The target is the L-amino acid N-acyltransferase YncA from Thalassobaculum.

Target sequence: MTDGRVIEGRDPTYRIRQARPDELHLLAEIDIAADRRFDATLHAAAVATYAPVQVDDLAAMQDAWRLWVATDGDGAPVAFAHTHTDSDTVLHLAQVSVHPDHAGHRLTDGFLKALIRYHQGRGIAEITLTTFRDVPWNAPYYARLGFAEIPDAEADADPHLGPRLVDQVAHGLPRDSRVAMRLVLGR

Starting minibinder: MYELSLFELRQQLDEMLDYLDEVREKSGDPEKTEEVYDEAVEVIKSMKISEKIKKFMIKELEEFMKKQ

The predicted pose of the binder on its target:
């Protein structure tokens, strides 16, 4: 078992740990539950275009120790986060998925604290992410957690961030709406 | 606002709720929390999505605001 922690803030019942191989189907069901919450108001066509996370992809992430879960007081997974190792020193936070019944408990903060705690002193020098630049719940929020914006020229030239940002533009997000950010870890 | 996929809409709603929770906890001032709620509603209204989806997302924010 990984070194899980109670999420700081309002509700101490949530714990963060790395995912186990025997619960990957439950994580895929979190994405399905989130879609079903929207499904009460959406046409079936909109739901059909969504590609939920595949169990085989989760298995690869879990085998690489890049898949984290948040659990409720009964130990049941209610959210997951996965990362990519962009280099020996750079970890990218790729996705956080939260079961809709557990939204609003700042589980992303919990995942970030767990990632920092686990990787501090183990070679990773920074954690990166991409987000919207100008809404208060995105870049300004991560800035309060210690992330700094990566200048656009640097992010665009980065062999991992650049292609991600290009892909986001290809999916309809104007480049100037997106920003890459980094959190520097101590050595 | 921009055209967002379903996945991006889910992420935005979750992040809005997290931020509302942070502001409510840290400020202790209902007026500051209401300002953030109002801003989130305006962002939702500016999105290039159906009115049905806008109403759903706003309802989720309203339900969160009723909770303590």
């Amino acid at each position: 078992m990984t070194d899980g922690r109670v999420i700081e803030g309002r509700d101490p019942t949530y714990r963060i740990r790395q995912a186990r191989p025997d619960e990957l189907h439950l994580l895929a069901e979190i994405d399905i539950a989130a879609d079903r919450r929207f499904d009460a108001t959406l046409h079936a066509a909109a739901v059909a275009t969504y590609a939920p996370v595949q169990v085989d992809d989760l298995a690869a992430m879990q085998d690489a120790w890049r898949l984290w879960v948040a659990t409720d007081g009964d130990g049941a997974p209610v959210a997951f986060a996965h990362t990519h190792t962009d280099s020996d020193t750079v970890l990218h936070l790729a996705q956080v998925s939260v079961h809709p019944d557990h939204a609003g408990h700042r589980l992303t903060d919990g995942f970030l604290k767990a990632l920092i705690r686990y990787h501090q002193g183990r070679g990773i020098a920074e954690i990166t992410l991409t987000t919207f630049r100008d809404v208060p719940w995105n870049a300004p929020y991560y800035a309060r957690l210690g992330f700094a914006e990566i200048p656009d020229a640097e992010a665009d030239a980065d062999p991992h961030l650049g292609p991600r940002l290009v892909d986001q533009v290809a999916h309809g997000l104007p480049r100037d709406s997106r920003v890459a950010m980094r959190l520097v870890l101590g050595r | 606002m921009y055209e967002l996929s379903l996945f991006e809409l889910r992420q935005q709603l979750d992040e809005m709720l997290d931020y509302l929770d942070e502001v409510r906890e840290k400020s202790g001032d209902p007026e500051k929390t209401e300002e953030v709620y109002d801003e989130a509603v305006e962002v939702i209204k500016s999105m290039k999505i159906s009115e049905k989806i806008k109403k759903f997302m706003i309802k989720e924010l309203e339900e969160f605001m009723k909770k303590q």

All structures here are computer models, and all binding effects are predicted from them rather than measured.

## Round 1

The starting design is the incumbent, or best so far. Its first-helix D21 forms salt bridges with target R10 and R106, while K52 has no steady contact. Does D21L+K52Q lower predicted binding?

Result: Yes, it drops sharply. Q52 reaches target L42, but L21 only grazes the G104–R106 loop. Leucine cannot pair with arginine, which probably explains the loss.

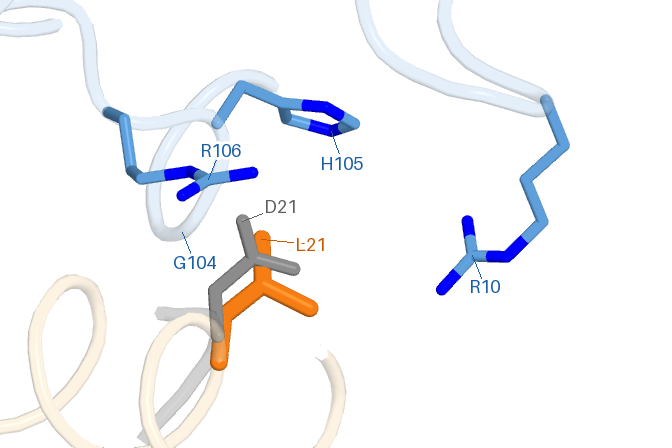
D21L beside target R10 and G104–R106, with the old side chain gray, the new one orange and target residues blue. Dashes in these pictures mark polar contacts in a single prediction; the text counts only contacts that most of the models share.

## Round 2

Binder E25 pairs with target R106, and the backbone of terminal Q68 hydrogen-bonds to target R10. Briefly: E25D+Q68S and predicted binding?

Result: Little effect, so the incumbent stays. The shorter D25 still makes the salt bridge, and S68's weaker contact seems to matter little.

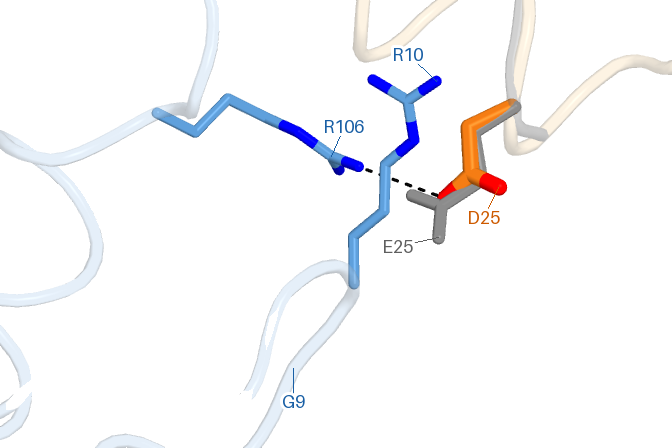
E25D near target R10 and R106.

## Round 3

In the binder's N-terminal loop, Y2 rests against target F132, P174 and S177, and L4 against F132. Does Y2P+L4M favour predicted binding or disfavour it?

Result: Favours it, making this the incumbent. P2 meets target A170, while M4 spans F132 and L173. Flexible methionine may suit this hydrophobic patch, though either substitution could be responsible.

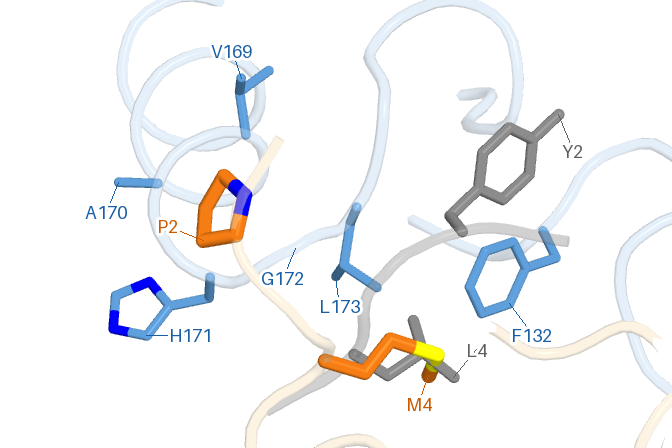
Y2P+L4M near target F132, A170 and L173, with the old binder overlaid on the new pose.

## Round 4

Binder E8 lies against target L173, and D18 hydrogen-bonds to the backbone of target G104 and R106. Does E8W+D18T hurt predicted binding?

Result: Yes, badly. W8 adds contact with target Q168, but T18 loses both hydrogen bonds. Threonine is probably a poor replacement for a carboxylate that grips backbone amides, although tryptophan's bulk may also cost something.

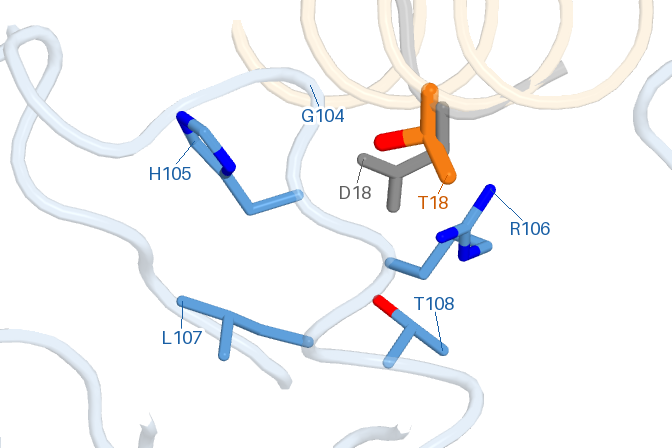
D18T beside target G104–T108.

## Round 5

Binder P2 contacts target A170, and E3 skims H171 and G172. Should we expect P2F+E3N to bind worse than the incumbent?

Result: No, about the same, and it is not kept. F2 recovers the original tyrosine's contacts and N3 stays peripheral, but M4 loses target L173. These changes may cancel out.

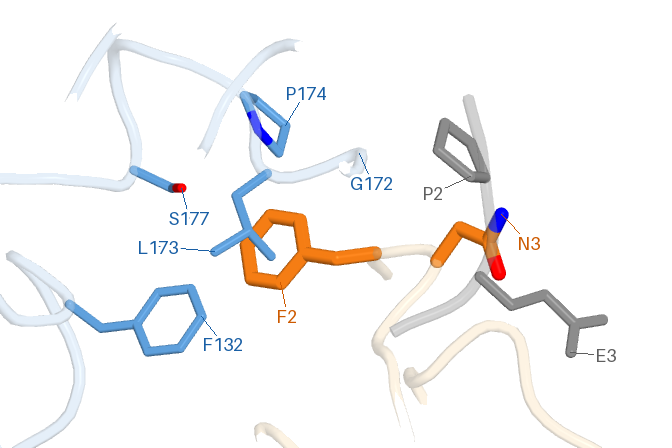
P2F+E3N near target F132, P174 and S177, with the old binder overlaid on the new pose.

## Round 6

On the binder's third helix, F56 covers target R37, F38 and T41, and M57 also touches F38. Is predicted binding increased, decreased or unchanged by F56A+M57E?

Result: Greatly decreased. The model cannot place this binder reliably, so its contacts are unknown. Removing a ring and putting charge beside target F38 plausibly spoils a hydrophobic patch.

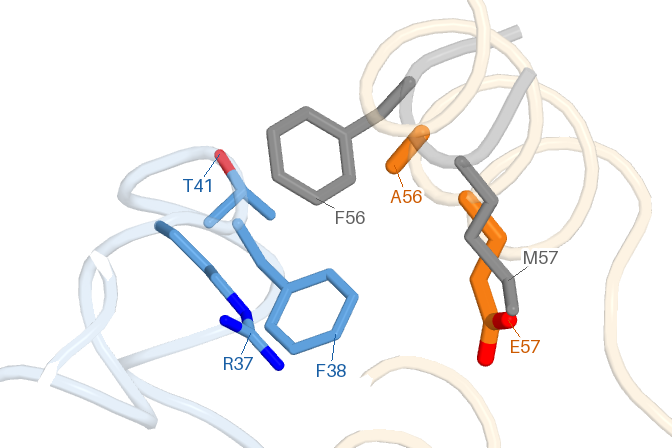
F56A+M57E near target R37, F38 and T41.

## Round 7

Binder L9 brushes target F38, while D21 pairs with target R10 and R106. With L9F+D21N, does predicted binding go down?

Result: Yes, steeply. F9 contacts target F38 and L42, and N21 hydrogen-bonds to the G104 backbone, but both salt bridges vanish. Together with round 1, this suggests that position 21 needs its charge.

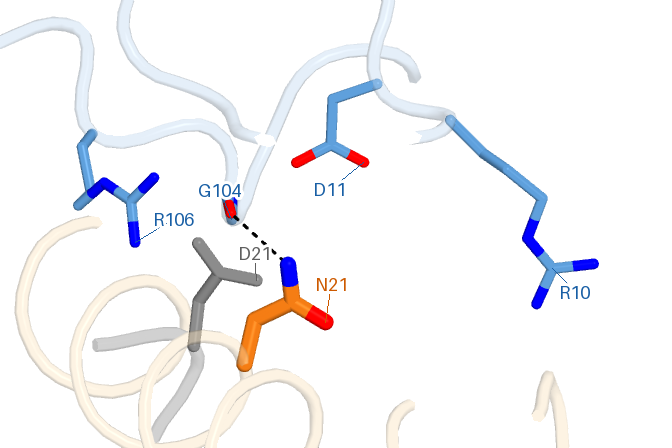
D21N near target R10, G104 and R106.

## Round 8

Binder F7 sits against target Y50 and Q95, and E60 forms a salt bridge with target R37. What does F7Y+E60I do to predicted binding?

Result: Very little, and the incumbent stands. Y7 keeps both neighbours, while I60 hardly reaches R37. That salt bridge appears dispensable.

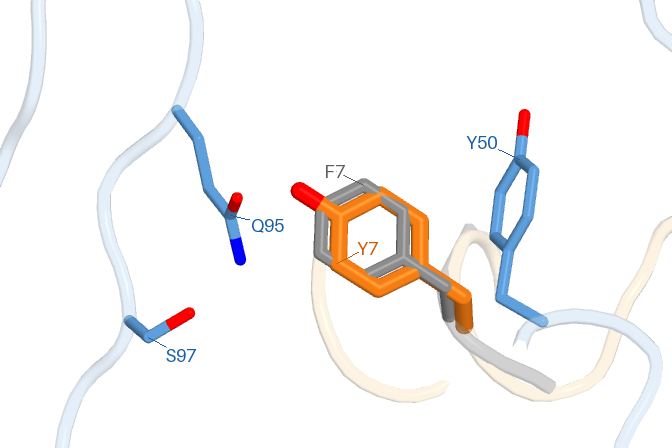
F7Y beside target Y50 and Q95.

## Round 9

Binder F7 still touches target Y50 and Q95, and E15 hydrogen-bonds to target N138. Is F7L+E15G predicted to favour or disfavour binding?

Result: It favours binding and becomes the incumbent. L7 keeps only Q95, and G15 loses the hydrogen bond. However, binder R10 gains a hydrogen bond to target S97, and binder D18 gains one to the H105 backbone. Smaller side chains may let the helix seat better.

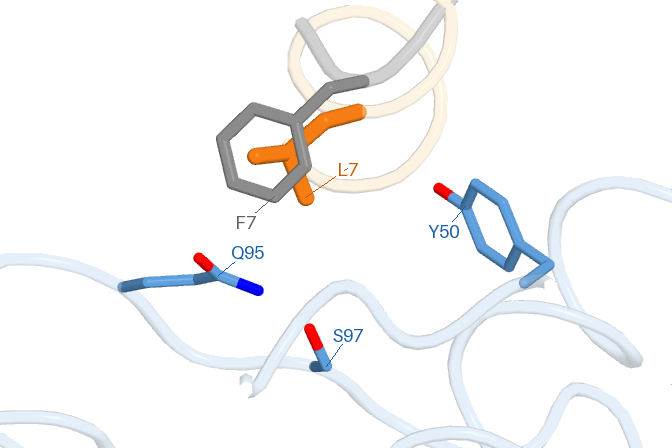
F7L beside target Y50, Q95 and S97.

## Round 10

Binder M4 contacts target F132 and L173, while Y19 lies on P136 and W137. Is M4F+Y19M expected to hurt binding?

Result: Yes, it hurts. F4 loses L173, and binder P2 loses target A170. M19 keeps both partners but may cover them less well than a flat ring. Either change could account for the decline.

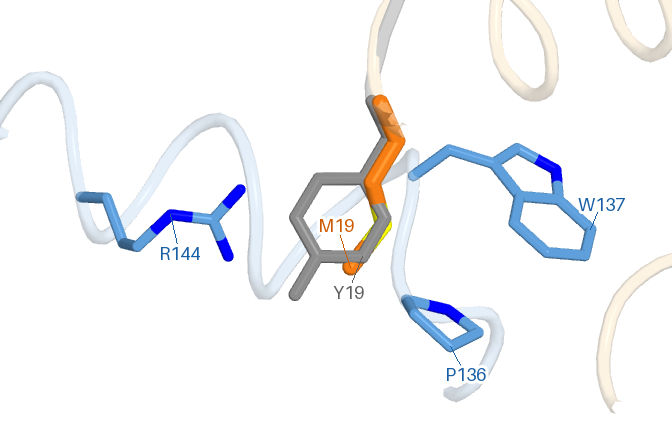
Y19M near target P136 and W137.

## Round 11

Binder M16 leans on target W137, and second-helix S46 has no steady contact. Should M16A+S46E bind worse than the incumbent in the model?

Result: No, it should bind better, and it takes over. A16 still touches W137, while E46 stays off the target. Binder Q12 gains a backbone hydrogen bond to W137, and binder V43 reaches target P136. Alanine may give this target loop room to approach.

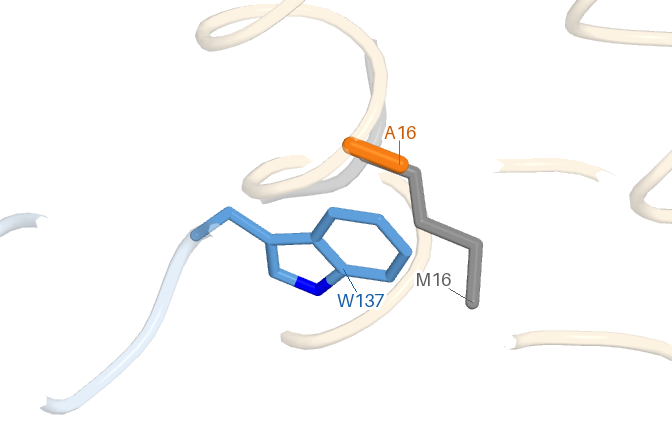
M16A beside target W137.

## Round 12

Binder R10 pairs with target D31 and D35 and hydrogen-bonds to S97. Binder Q12 hydrogen-bonds to target W137 and N138. Classify the predicted effect of R10Y+Q12G on binding: increased, decreased or unchanged?

Result: Decreased by a wide margin, with no dependable binding pose. Tyrosine lacks the positive charge and glycine has no side chain, so two polar anchors probably disappear together.

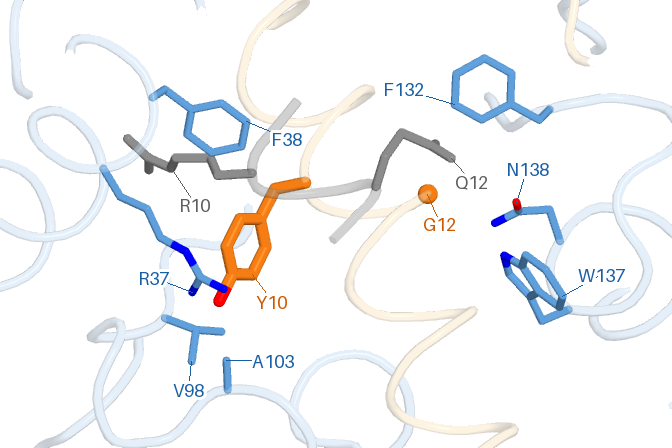
R10Y+Q12G near target F38, F132, W137 and N138.

## Round 13

Binder E3 grazes target H171 and G172, and L20 has no steady contact. If we introduce E3Y+L20I, does predicted binding fall?

Result: No, it holds steady, and the incumbent remains. Y3 makes only glancing contacts and I20 has no steady ones, so both positions seem marginal to the interface.

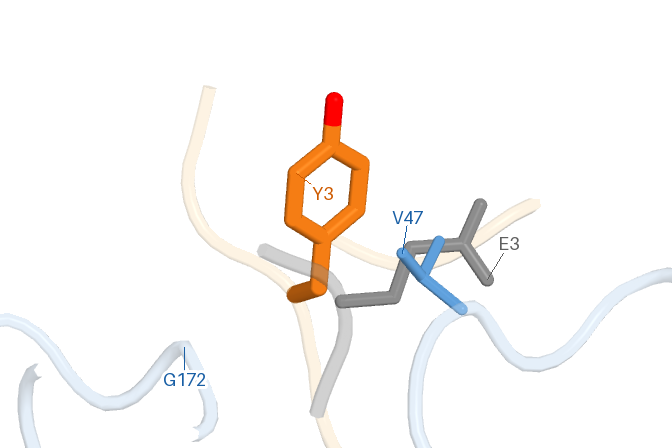
E3Y near target V47 and G172.

## Round 14

Binder R10 bridges target D31 and D35, while L17 skims A103 and G104. In brief: R10M+L17F and predicted binding?

Result: Impairs it. F17 settles against A103, and M10 touches target A34 and P100, but the salt bridges and the S97 hydrogen bond are gone. As in round 12, an uncharged residue seems ill suited to this acidic site.

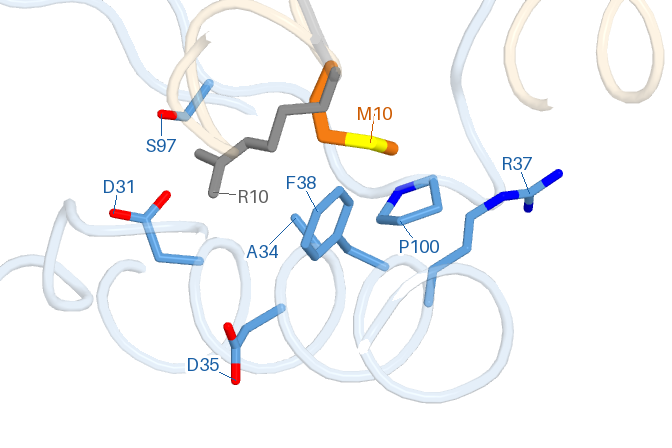
R10M near target D31, A34, D35 and P100.

## Round 15

Binder E60 pairs with target R37, and F64 rests on target G104. Does the model find E60Q+F64R favourable or unfavourable for binding?

Result: Strongly unfavourable. Q60 loses steady contact, R64 scarcely meets G104, and binder D21 loses its bridge to target R106. Since round 8 tolerates removing E60's charge, R64 is the likelier cause, perhaps by bringing positive charge near R106.

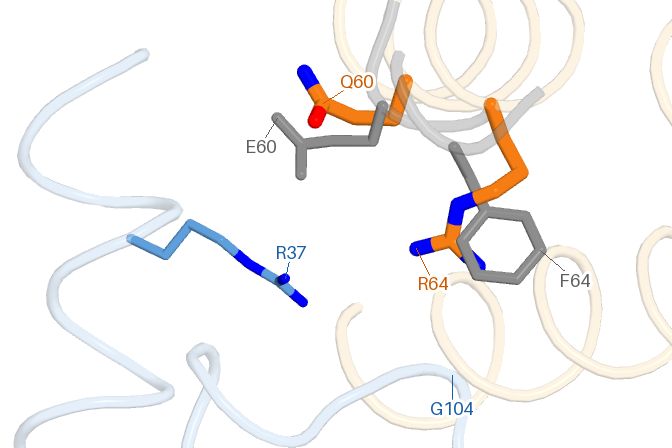
E60Q+F64R near target R37 and G104.

## Round 16

Binder A16 touches target W137, and E25 pairs with target R106. Does A16M+E25N harm predicted binding?

Result: Yes, it does. N25 loses the salt bridge. M16 still touches W137, but the Q12 and V43 contacts gained in round 11 disappear. Added bulk and lost charge may both contribute.

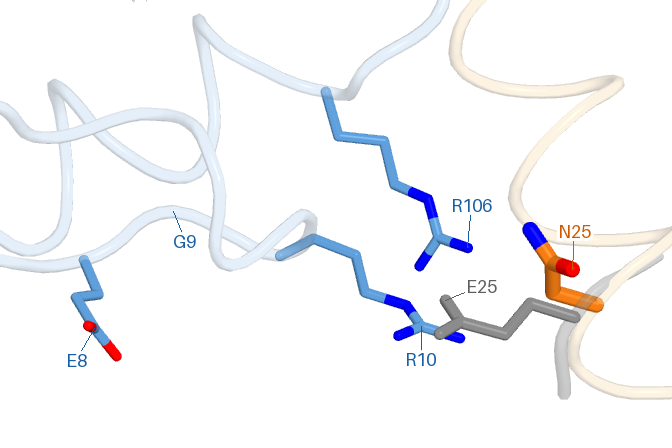
E25N near target R10 and R106.

## Round 17

Binder M1 brushes target P174, and E25 bridges to target R106. Would we predict M1L+E25D to bind worse than the incumbent?

Result: No, about the same, so it is not adopted. L1 has no steady contact, and D25 keeps the bridge. Either acidic residue appears to serve at position 25.

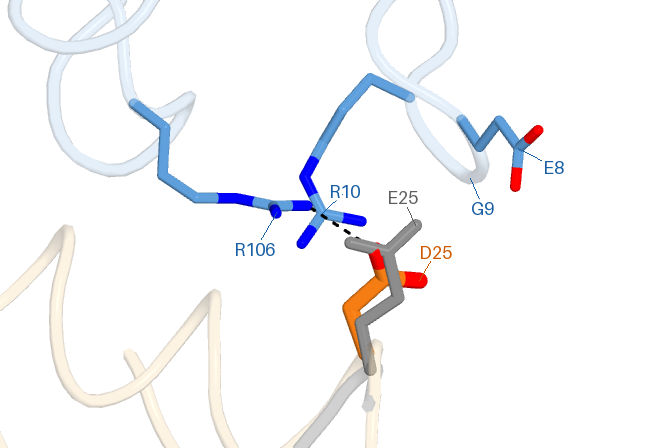
E25D beside target R10 and R106.

## What the target wants

The best design comes from round 11, carries Y2P+L4M+F7L+E15G+M16A+S46E, and is predicted to bind far better than the start.

Final minibinder: MPEMSLLELRQQLDGALDYLDEVREKSGDPEKTEEVYDEAVEVIKEMKISEKIKKFMIKELEEFMKKQ

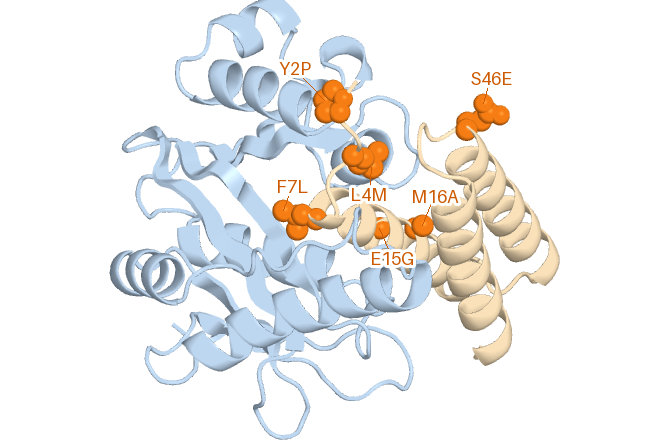
The final complex, with the target pale blue, the binder pale orange and side chains that differ from the start as orange spheres.

Substitutions come in pairs throughout, so individual roles are inferred. The predictions favour an interface led by the binder's first helix, with arginine at 10 facing target D31 and D35, and glutamine at 12 bonding to target W137 and N138. Along the target's G104–R106 loop, they favour aspartates at binder positions 18 and 21 and either acid at 25.

They also favour hydrophobic contacts: binder M4 on target F132 and L173, Y19 on P136 and W137, F56 and M57 on F38, and F64 on G104. Smaller side chains at binder positions 7, 15 and 16 accompany predicted gains, while positions 1, 3 and 60 look tolerant.

The changes to avoid, by these predictions, are neutralising the charged anchors at binder positions 10, 18, 21 and 25, putting charge at 57 or 64, and adding bulk at 16.